Reading an antibody interface on the C2 domain of Copine-B

The antibody Fv studied here covers a patch of β-sheet and a neighbouring loop on the C2 domain of Copine-B from Dictyostelium discoideum. The strands display aromatic side chains among charged and polar ones, while the loop offers histidines, acidic residues and exposed backbone. All the structures and outcomes described here are computed rather than measured.

Target sequence: ETGVIEITAEEIRETGHNFLFKINGTKLDKKDLFTSDPYFKIYKTSSSGNVLVYQSVVIKNTLNPNYEPVMMKLEELNNGDMFRELVFEFWDHDSVGEHDFIGLFTTNADTVLKGITREFPLIN

Starting design: VH: QVQLVQSGAEVKKPGASVKVSCKAFGYTFLDSKIHWVRQAPGQGLEWVGWIDPDFLEINYAQKFQGRVTMTRDTSISTAYMELSRLRSDDTAVYYCARRDKYDKADVIWGQGTMVTVSS VL: DIQMTQSPSSVSASVGDRVTIACRASESISNKLNWYQQRPGKAPQLLIYAADKLGSGVPSRFSGSGSGTDFTLTINSLQPEDFATYYCQQRNSPFRTFGGGTKLEIK

Predicted complex (target, then binder):
Amino acid sequence: ETGVIEITAEEIRETGHNFLFKINGTKLDKKDLFTSDPYFKIYKTSSSGNVLVYQSVVIKNTLNPNYEPVMMKLEELNNGDMFRELVFEFWDHDSVGEHDFIGLFTTNADTVLKGITREFPLIN
Amino acid sequence: QVQLVQSGAEVKKPGASVKVSCKAFGYTFLDSKIHWVRQAPGQGLEWVGWIDPDFLEINYAQKFQGRVTMTRDTSISTAYMELSRLRSDDTAVYYCARRDKYDKADVIWGQGTMVTVSS
Amino acid sequence: DIQMTQSPSSVSASVGDRVTIACRASESISNKLNWYQQRPGKAPQLLIYAADKLGSGVPSRFSGSGSGTDFTLTINSLQPEDFATYYCQQRNSPFRTFGGGTKLEIK
Repeated sequence: ETGVIEITAEEIRETGHNFLFKINGTKLDKKDLFTSDPYFKIYKTSSSGNVLVYQSVVIKNTLNPNYEPVMMKLEELNNGDMFRELVFEFWDHDSVGEHDFIGLFTTNADTVLKGITREFPLIN
Repeated sequence: QVQLVQSGAEVKKPGASVKVSCKAFGYTFLDSKIHWVRQAPGQGLEWVGWIDPDFLEINYAQKFQGRVTMTRDTSISTAYMELSRLRSDDTAVYYCARRDKYDKADVIWGQGTMVTVSS
Repeated sequence: DIQMTQSPSSVSASVGDRVTIACRASESISNKLNWYQQRPGKAPQLLIYAADKLGSGVPSRFSGSGSGTDFTLTINSLQPEDFATYYCQQRNSPFRTFGGGTKLEIK
């Protein structure tokens, strides 16, 4: 019904404290079924609401996107808190209408880095 | 609360340009496309165009192609519509509008900006 | 451009009446059709989206139907506050178009 996101990640300490992650999606579709132009956004949670910390490129004409690896400072991602909740929102870019929500999941840097759970079903 | 606040009324002579602003409050400006719609006195609604402030994708109604420019300033959460080479039949109220990214039932309109073109 | 033809251009009705307004597209627009209500002196407000889904805060006496080229807005049990002009709009094309409007007058 809703797609699945795979994340692999590692900590990089040679040039500061960084989070290197690779995201792939499977069956990121809506009911229309022909294709999707998926992109995603990462928000960190806070008491005053969610703060956007990363926006991906749009990958055209695929239900199974493979995004290039991304490196970013952990301070920017989660304020240095490995257990801060992160919201990953996936959207279908639409140059005709409004962008369509595909789904989301929540996790944190600690969970992703441990790699025991690498696949996250999207919730709509 | 979510709202769109537009600049004040303008009076212009034929041949001039007008630039109307639309400032967003209460939501993330980059999340939604901004549409511009006009209404001449006693007439129906006419779509002018839209701008996607995130991707900078823009579409103008064919009637306005070449005379309208839509821009935005993300630092102040503001969209702009500029219409050049004004004619008397450009006299209208100009509205901006946006739909919530998540809730398709939630559409917000600005209060409208009266632009009067008279010689 | 996709032409949207609205009928009637005006209608007079009494409080409590059932009113039906039609909108026809020049080509199929699937369910990509919105209805807007505009009260005198006010900005338009979303009434129906996706042909048959109610906008935020819209009373259940309003309903929409149709797909493809033929669409209908129905107001059951007309109330005094429903005195307004109603517009359909297609969103199937990046170039949006509105119908000409239907002015609803209370007898």

Numbering runs sequentially along each chain and follows no antibody scheme. Binder residues are marked VH or VL, and unmarked residues belong to the target.

At the start, CDR-H1 and CDR-H2 reach both the strands around K41 and the loop from H93 to H99. CDR-H3 lies against W91, E98 and F101, and CDR-L3 meets V96. Each step makes one change to the parent sequence, meaning the best design so far, and is judged against it.

Step 1. VH D52, in CDR-H2, forms a hydrogen bond with H99 in the target loop. What happens when VH D52Y puts a large aromatic side chain there?

Result: The variant ranks worse, and the parent sequence stays. The modelling gives no reliable placement, so the tyrosine's contacts are unknown. A bulky ring probably cannot reproduce the way a short carboxylate meets the histidine.

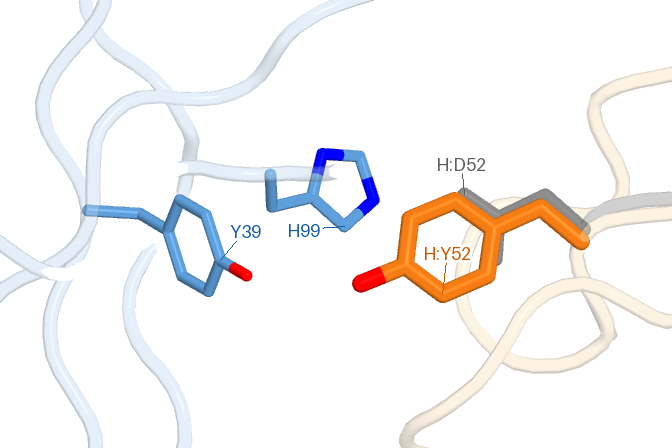
VH D52Y is overlaid on the parent pose near target Y39 and H99, with the old side chain in gray, the new one in orange and target residues in blue. Here and below, any dashes link polar atoms that lie close in one sampled model; the text follows the consensus of the predictions, so the two can differ.

Step 2. VL R91, in CDR-L3, only grazes V96 and E98. How does the design respond to VL R91Y, which trades a positive charge for a neutral ring?

Result: It scores about level with the parent sequence, and the change is not kept. The tyrosine brushes V96 alone. Neither side chain engages the target much in these models, which may be why the exchange matters so little.

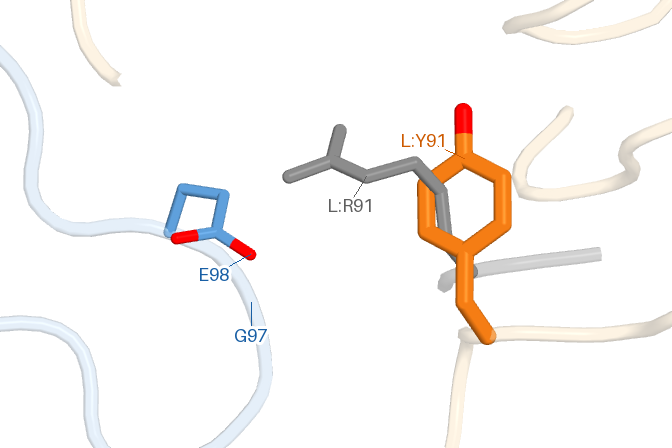
VL R91Y is shown with target G97 and E98.

Step 3. VH F55, in CDR-H2, nestles among Y39, V58, H93 and H99. What does one added hydroxyl do in VH F55Y?

Result: The change is expected to reduce affinity and is dropped. No dependable binding pose emerges. One inference is that the site fits a plain ring closely, leaving a hydroxyl short of room or of a hydrogen-bond partner.

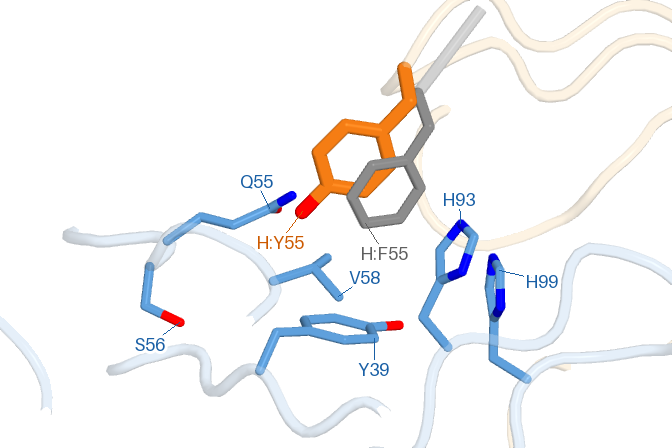
VH F55Y is overlaid on the parent pose among target Y39, Q55, S56, V58, H93 and H99.

Step 4. Suppose the same ring, resting on the same target residues, gives way to a long, positively charged side chain. How does VH F55R fare?

Result: It scores below the parent sequence, so phenylalanine stays. The arginine cannot be placed with any certainty. It probably loses the ring's close fit, and it may also pay to bury a charge where a nonpolar group sat.

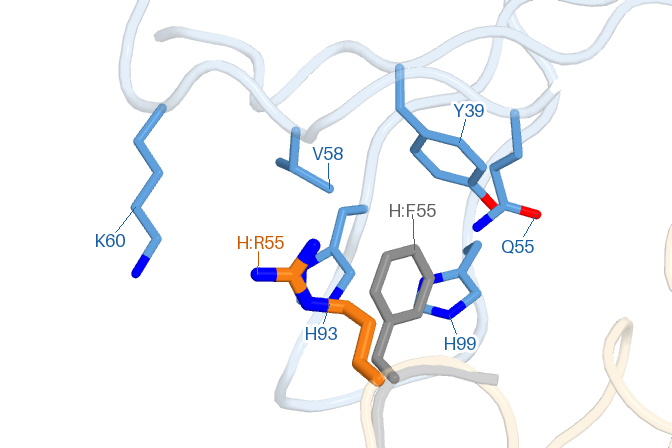
VH F55R is overlaid on the parent pose among target Y39, Q55, V58, K60, H93 and H99.

Step 5. VH W50, in CDR-H2, leans against S95 in the target loop. What follows from VH W50Q, which substitutes a smaller, flexible amide?

Result: The variant ranks better and becomes the parent sequence. The glutamine forms a hydrogen bond with the backbone of V96. Elsewhere, VH K33 now rests on H99, VH E57 rests on S95, and VH K101 gains a salt bridge with E89. An amide seems to suit this exposed backbone better than a broad indole does, and its smaller size may let the surrounding residues settle.

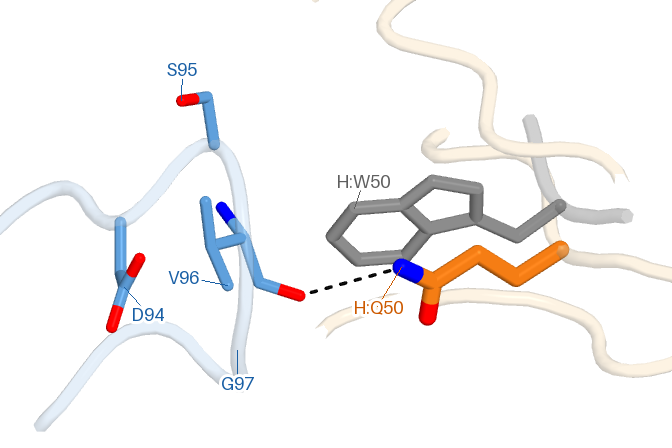
VH W50Q is shown beside target D94, S95, V96 and G97.

Step 6. In the new parent sequence, VH D52 still bonds to H99. What is the effect of a rigid proline there, VH D52P?

Result: This design ranks far worse and is set aside, with no trustworthy pose to inspect. Proline has no side-chain group that can form a hydrogen bond with histidine. It also restricts the backbone, so it may distort the loop that carries VH D54 and VH F55.

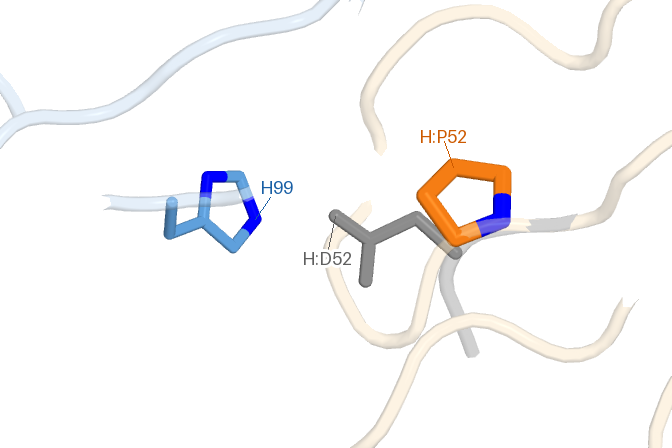
VH D52P is overlaid on the parent pose next to target H99.

Step 7. VH K104, in CDR-H3, forms a salt bridge with D100 in the starting design but only skims it in the current parent sequence. How does proline behave here, in VH K104P?

Result: Predicted affinity is essentially unchanged, and the lysine is retained. The proline makes no lasting contact with the target. This position appears peripheral, with a backbone able to accommodate the ring.

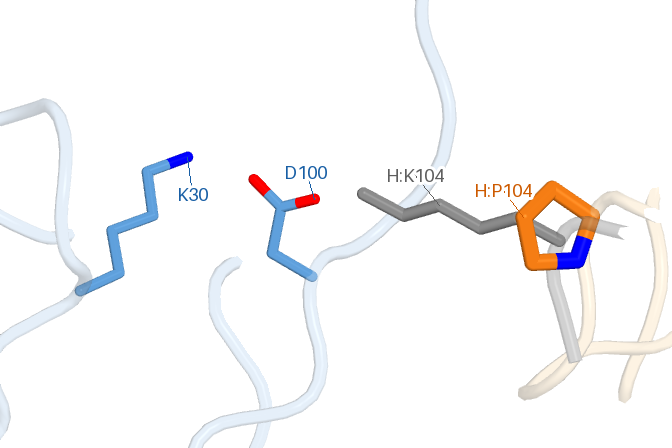
VH K104P is shown with target K30 and D100.

Step 8. VH Y102, in CDR-H3, lies against E89, W91 and F101 and forms a hydrogen bond with E89. Where does the small, branched side chain of VH Y102V leave the design?

Result: It ranks about the same, and the parent sequence stands. Valine touches only F101. VH D31 comes to rest on W91 but also nears the like-charged E89, and VH K33 gains a backbone hydrogen bond with E98. The VH Q50 bond to V96, the VH E57 contact with S95 and a salt bridge that the parent sequence makes between VL R91 and E98 all disappear. Gains may offset losses, but the contacts do not clearly explain the even outcome.

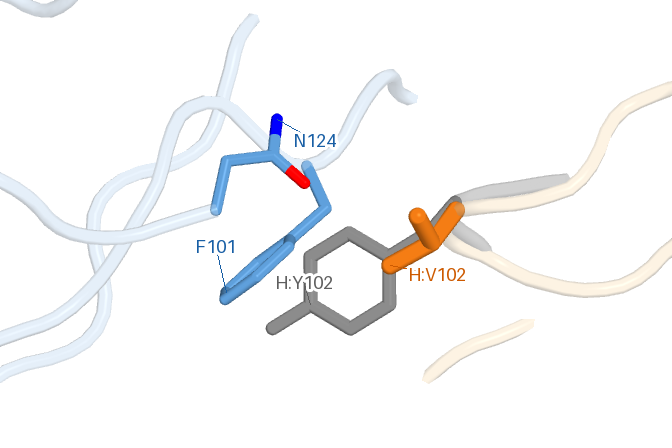
VH Y102V is shown near target F101 and N124, with the old binder overlaid on the new pose.

Step 9. Asparagine has nearly the shape of aspartate but carries no charge. What does VH D52N do at the position that bonds to H99?

Result: The variant scores far below the parent sequence and is not carried forward. Its pose is too uncertain to read. Since size hardly differs, the likely cause is loss of the carboxylate, a strong hydrogen-bond acceptor that would also attract a protonated histidine.

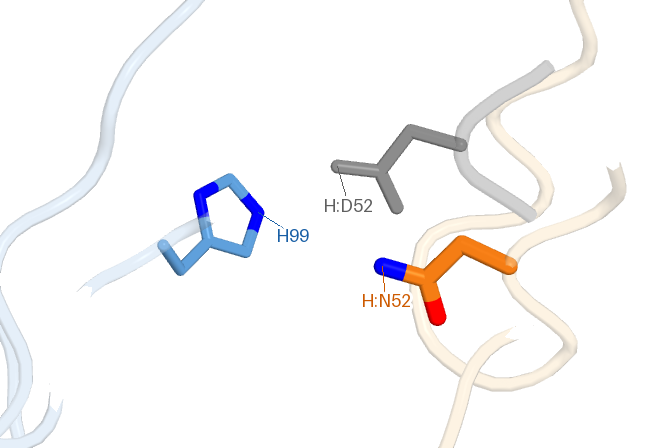
VH D52N is shown next to target H99.

Step 10. VL S93, in CDR-L3, makes only glancing contact with V96. What comes of placing a negative charge there with VL S93D?

Result: The change is expected to enhance affinity, and it joins VH W50Q in the parent sequence. The aspartate, like the serine, only just reaches V96, so direct contacts do not account for the gain. An effect on loop shape or local charge is possible.

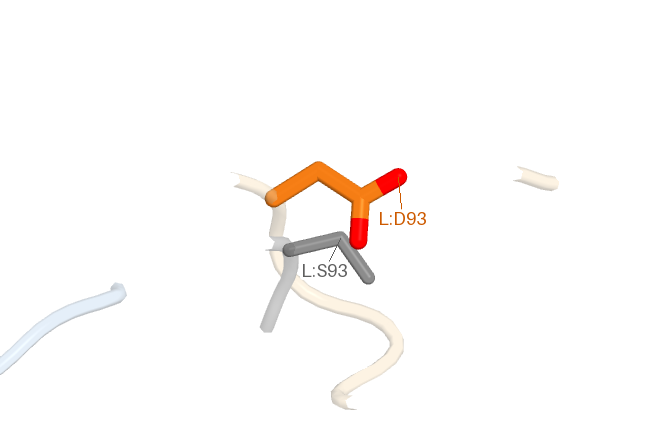
VL S93D is shown with no target residue close enough to be drawn.

Step 11. VH Y102 still bonds to E89 and rests on E89, W91 and F101. What if VH Y102F keeps the ring and removes the hydroxyl?

Result: This variant scores above the parent sequence and replaces it. Phenylalanine preserves the packing without the hydrogen bond. VH D31 gains a hydrogen bond with Y43, and VH R99 a salt bridge with E98. Meanwhile VH K33 loses its bond to the D94 backbone and its contact with H99, and VH H35 loses a hydrogen bond with E98. The hydroxyl may cost more to pull out of water than its bond repays. That would also fit valine's level result, since valine sheds the hydroxyl but gives up packing too.

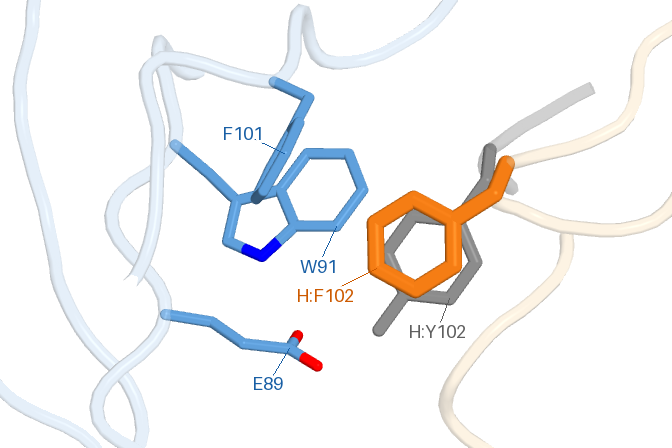
VH Y102F is shown against target E89, W91 and F101.

Step 12. The parent sequence now carries VH W50Q/Y102F and VL S93D, and VH D52 keeps its hydrogen bond with H99. How does VH D52N fare in this setting?

Result: It ranks worse, and aspartate stays. This time the model can be read, and the asparagine scarcely reaches H99. VH E57 picks up a hydrogen bond with that histidine, while VH Q50 loses its bond to the V96 backbone. The carboxylate at VH 52 thus seems to hold the target loop in a way that a neighbour cannot fully replace.

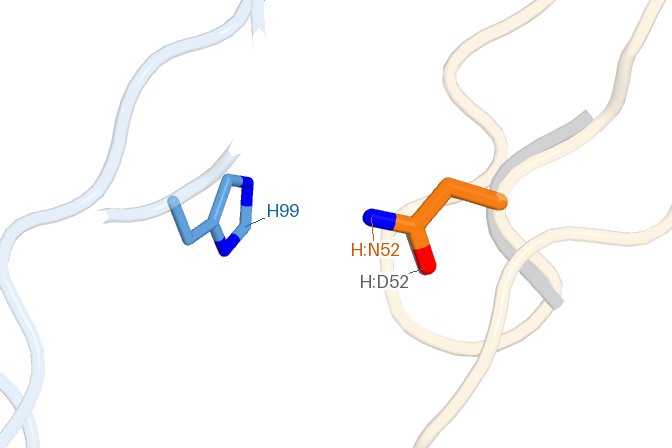
VH D52N is shown in close-up with target H99.

Step 13. In the current parent sequence, VL R91 forms a salt bridge with E98. What happens when VL R91G removes the side chain altogether?

Result: The two designs rank about equally, so the arginine remains. Glycine has no persistent target contact, and VL P94 shifts its packing from V96 to E98. The salt bridge apparently adds little, perhaps because VH R99 also pairs with E98.

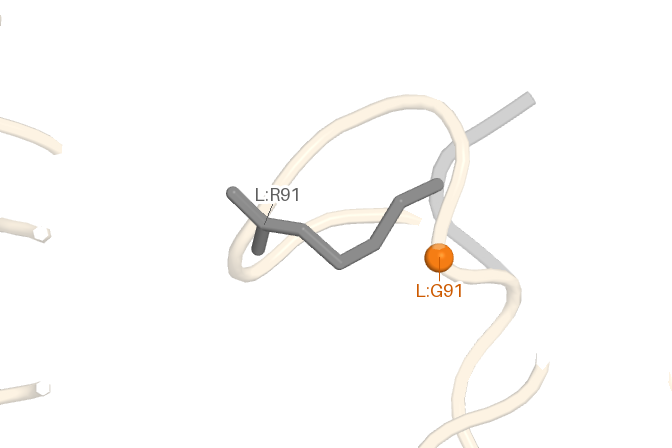
VL R91G is shown with the old binder overlaid on the new pose and no target residue near enough to be drawn.

Step 14. VH F55 continues to sit among Y39, V58, H93 and H99. How does the small aliphatic ring of VH F55P compare with the aromatic one?

Result: The change is expected to reduce affinity greatly and is rejected. The modelling finds no convincing pose. Proline is probably too short to fill the site and may also bend CDR-H2. Together with tyrosine and arginine, it suggests that this spot calls for both the size and the nonpolar character of phenylalanine.

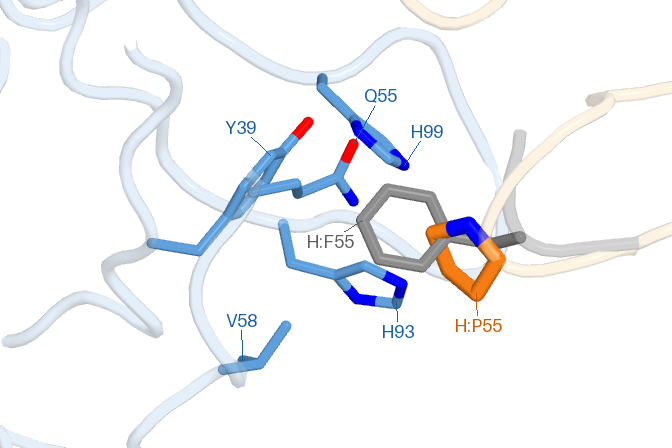
VH F55P is shown among target Y39, Q55, V58, H93 and H99.

The best design of the series carries VH W50Q/Y102F and VL S93D. It ranks far better than the starting design, and its interface is predicted with moderate confidence.

Final design: VH: QVQLVQSGAEVKKPGASVKVSCKAFGYTFLDSKIHWVRQAPGQGLEWVGQIDPDFLEINYAQKFQGRVTMTRDTSISTAYMELSRLRSDDTAVYYCARRDKFDKADVIWGQGTMVTVSS VL: DIQMTQSPSSVSASVGDRVTIACRASESISNKLNWYQQRPGKAPQLLIYAADKLGSGVPSRFSGSGSGTDFTLTINSLQPEDFATYYCQQRNDPFRTFGGGTKLEIK

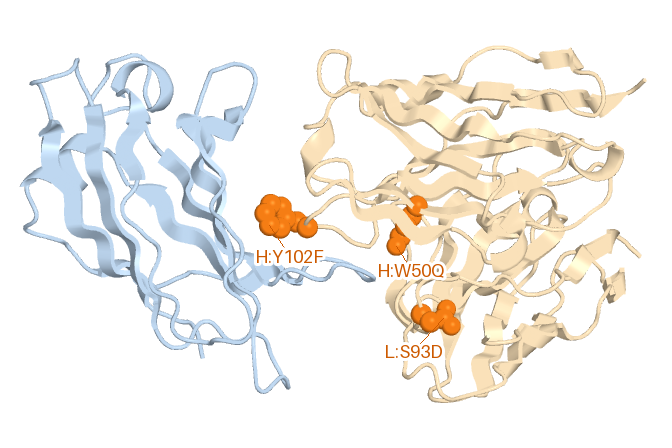
The whole final complex is shown with the target in pale blue, the binder in pale orange and the side chains that differ from the start as orange spheres.

What, then, does this target want from a binder? The predictions favor a CDR-H2 with aspartate at VH 52 to meet H99, phenylalanine at VH 55 to fill the space among Y39, V58, H93 and H99, and glutamine rather than tryptophan at VH 50 to bond with the loop backbone. Against W91 and F101 they prefer a plain aromatic ring at VH 102, although valine does about as well as tyrosine. They also favor aspartate over serine at VL 93, for reasons the contacts leave open.

Around these positions, the final model matches the target's charges: VH D31 and VH D54 pair with K41, VH K101 with E89, and VH R99 with E98, though no step tests these pairs directly. VL 91 and VH 104 tolerate the replacements tried. The changes to avoid, according to the predictions, lie in CDR-H2: removing the carboxylate at VH 52, even for a similar amide, adding a hydroxyl or a positive charge at VH 55, and placing proline at either position.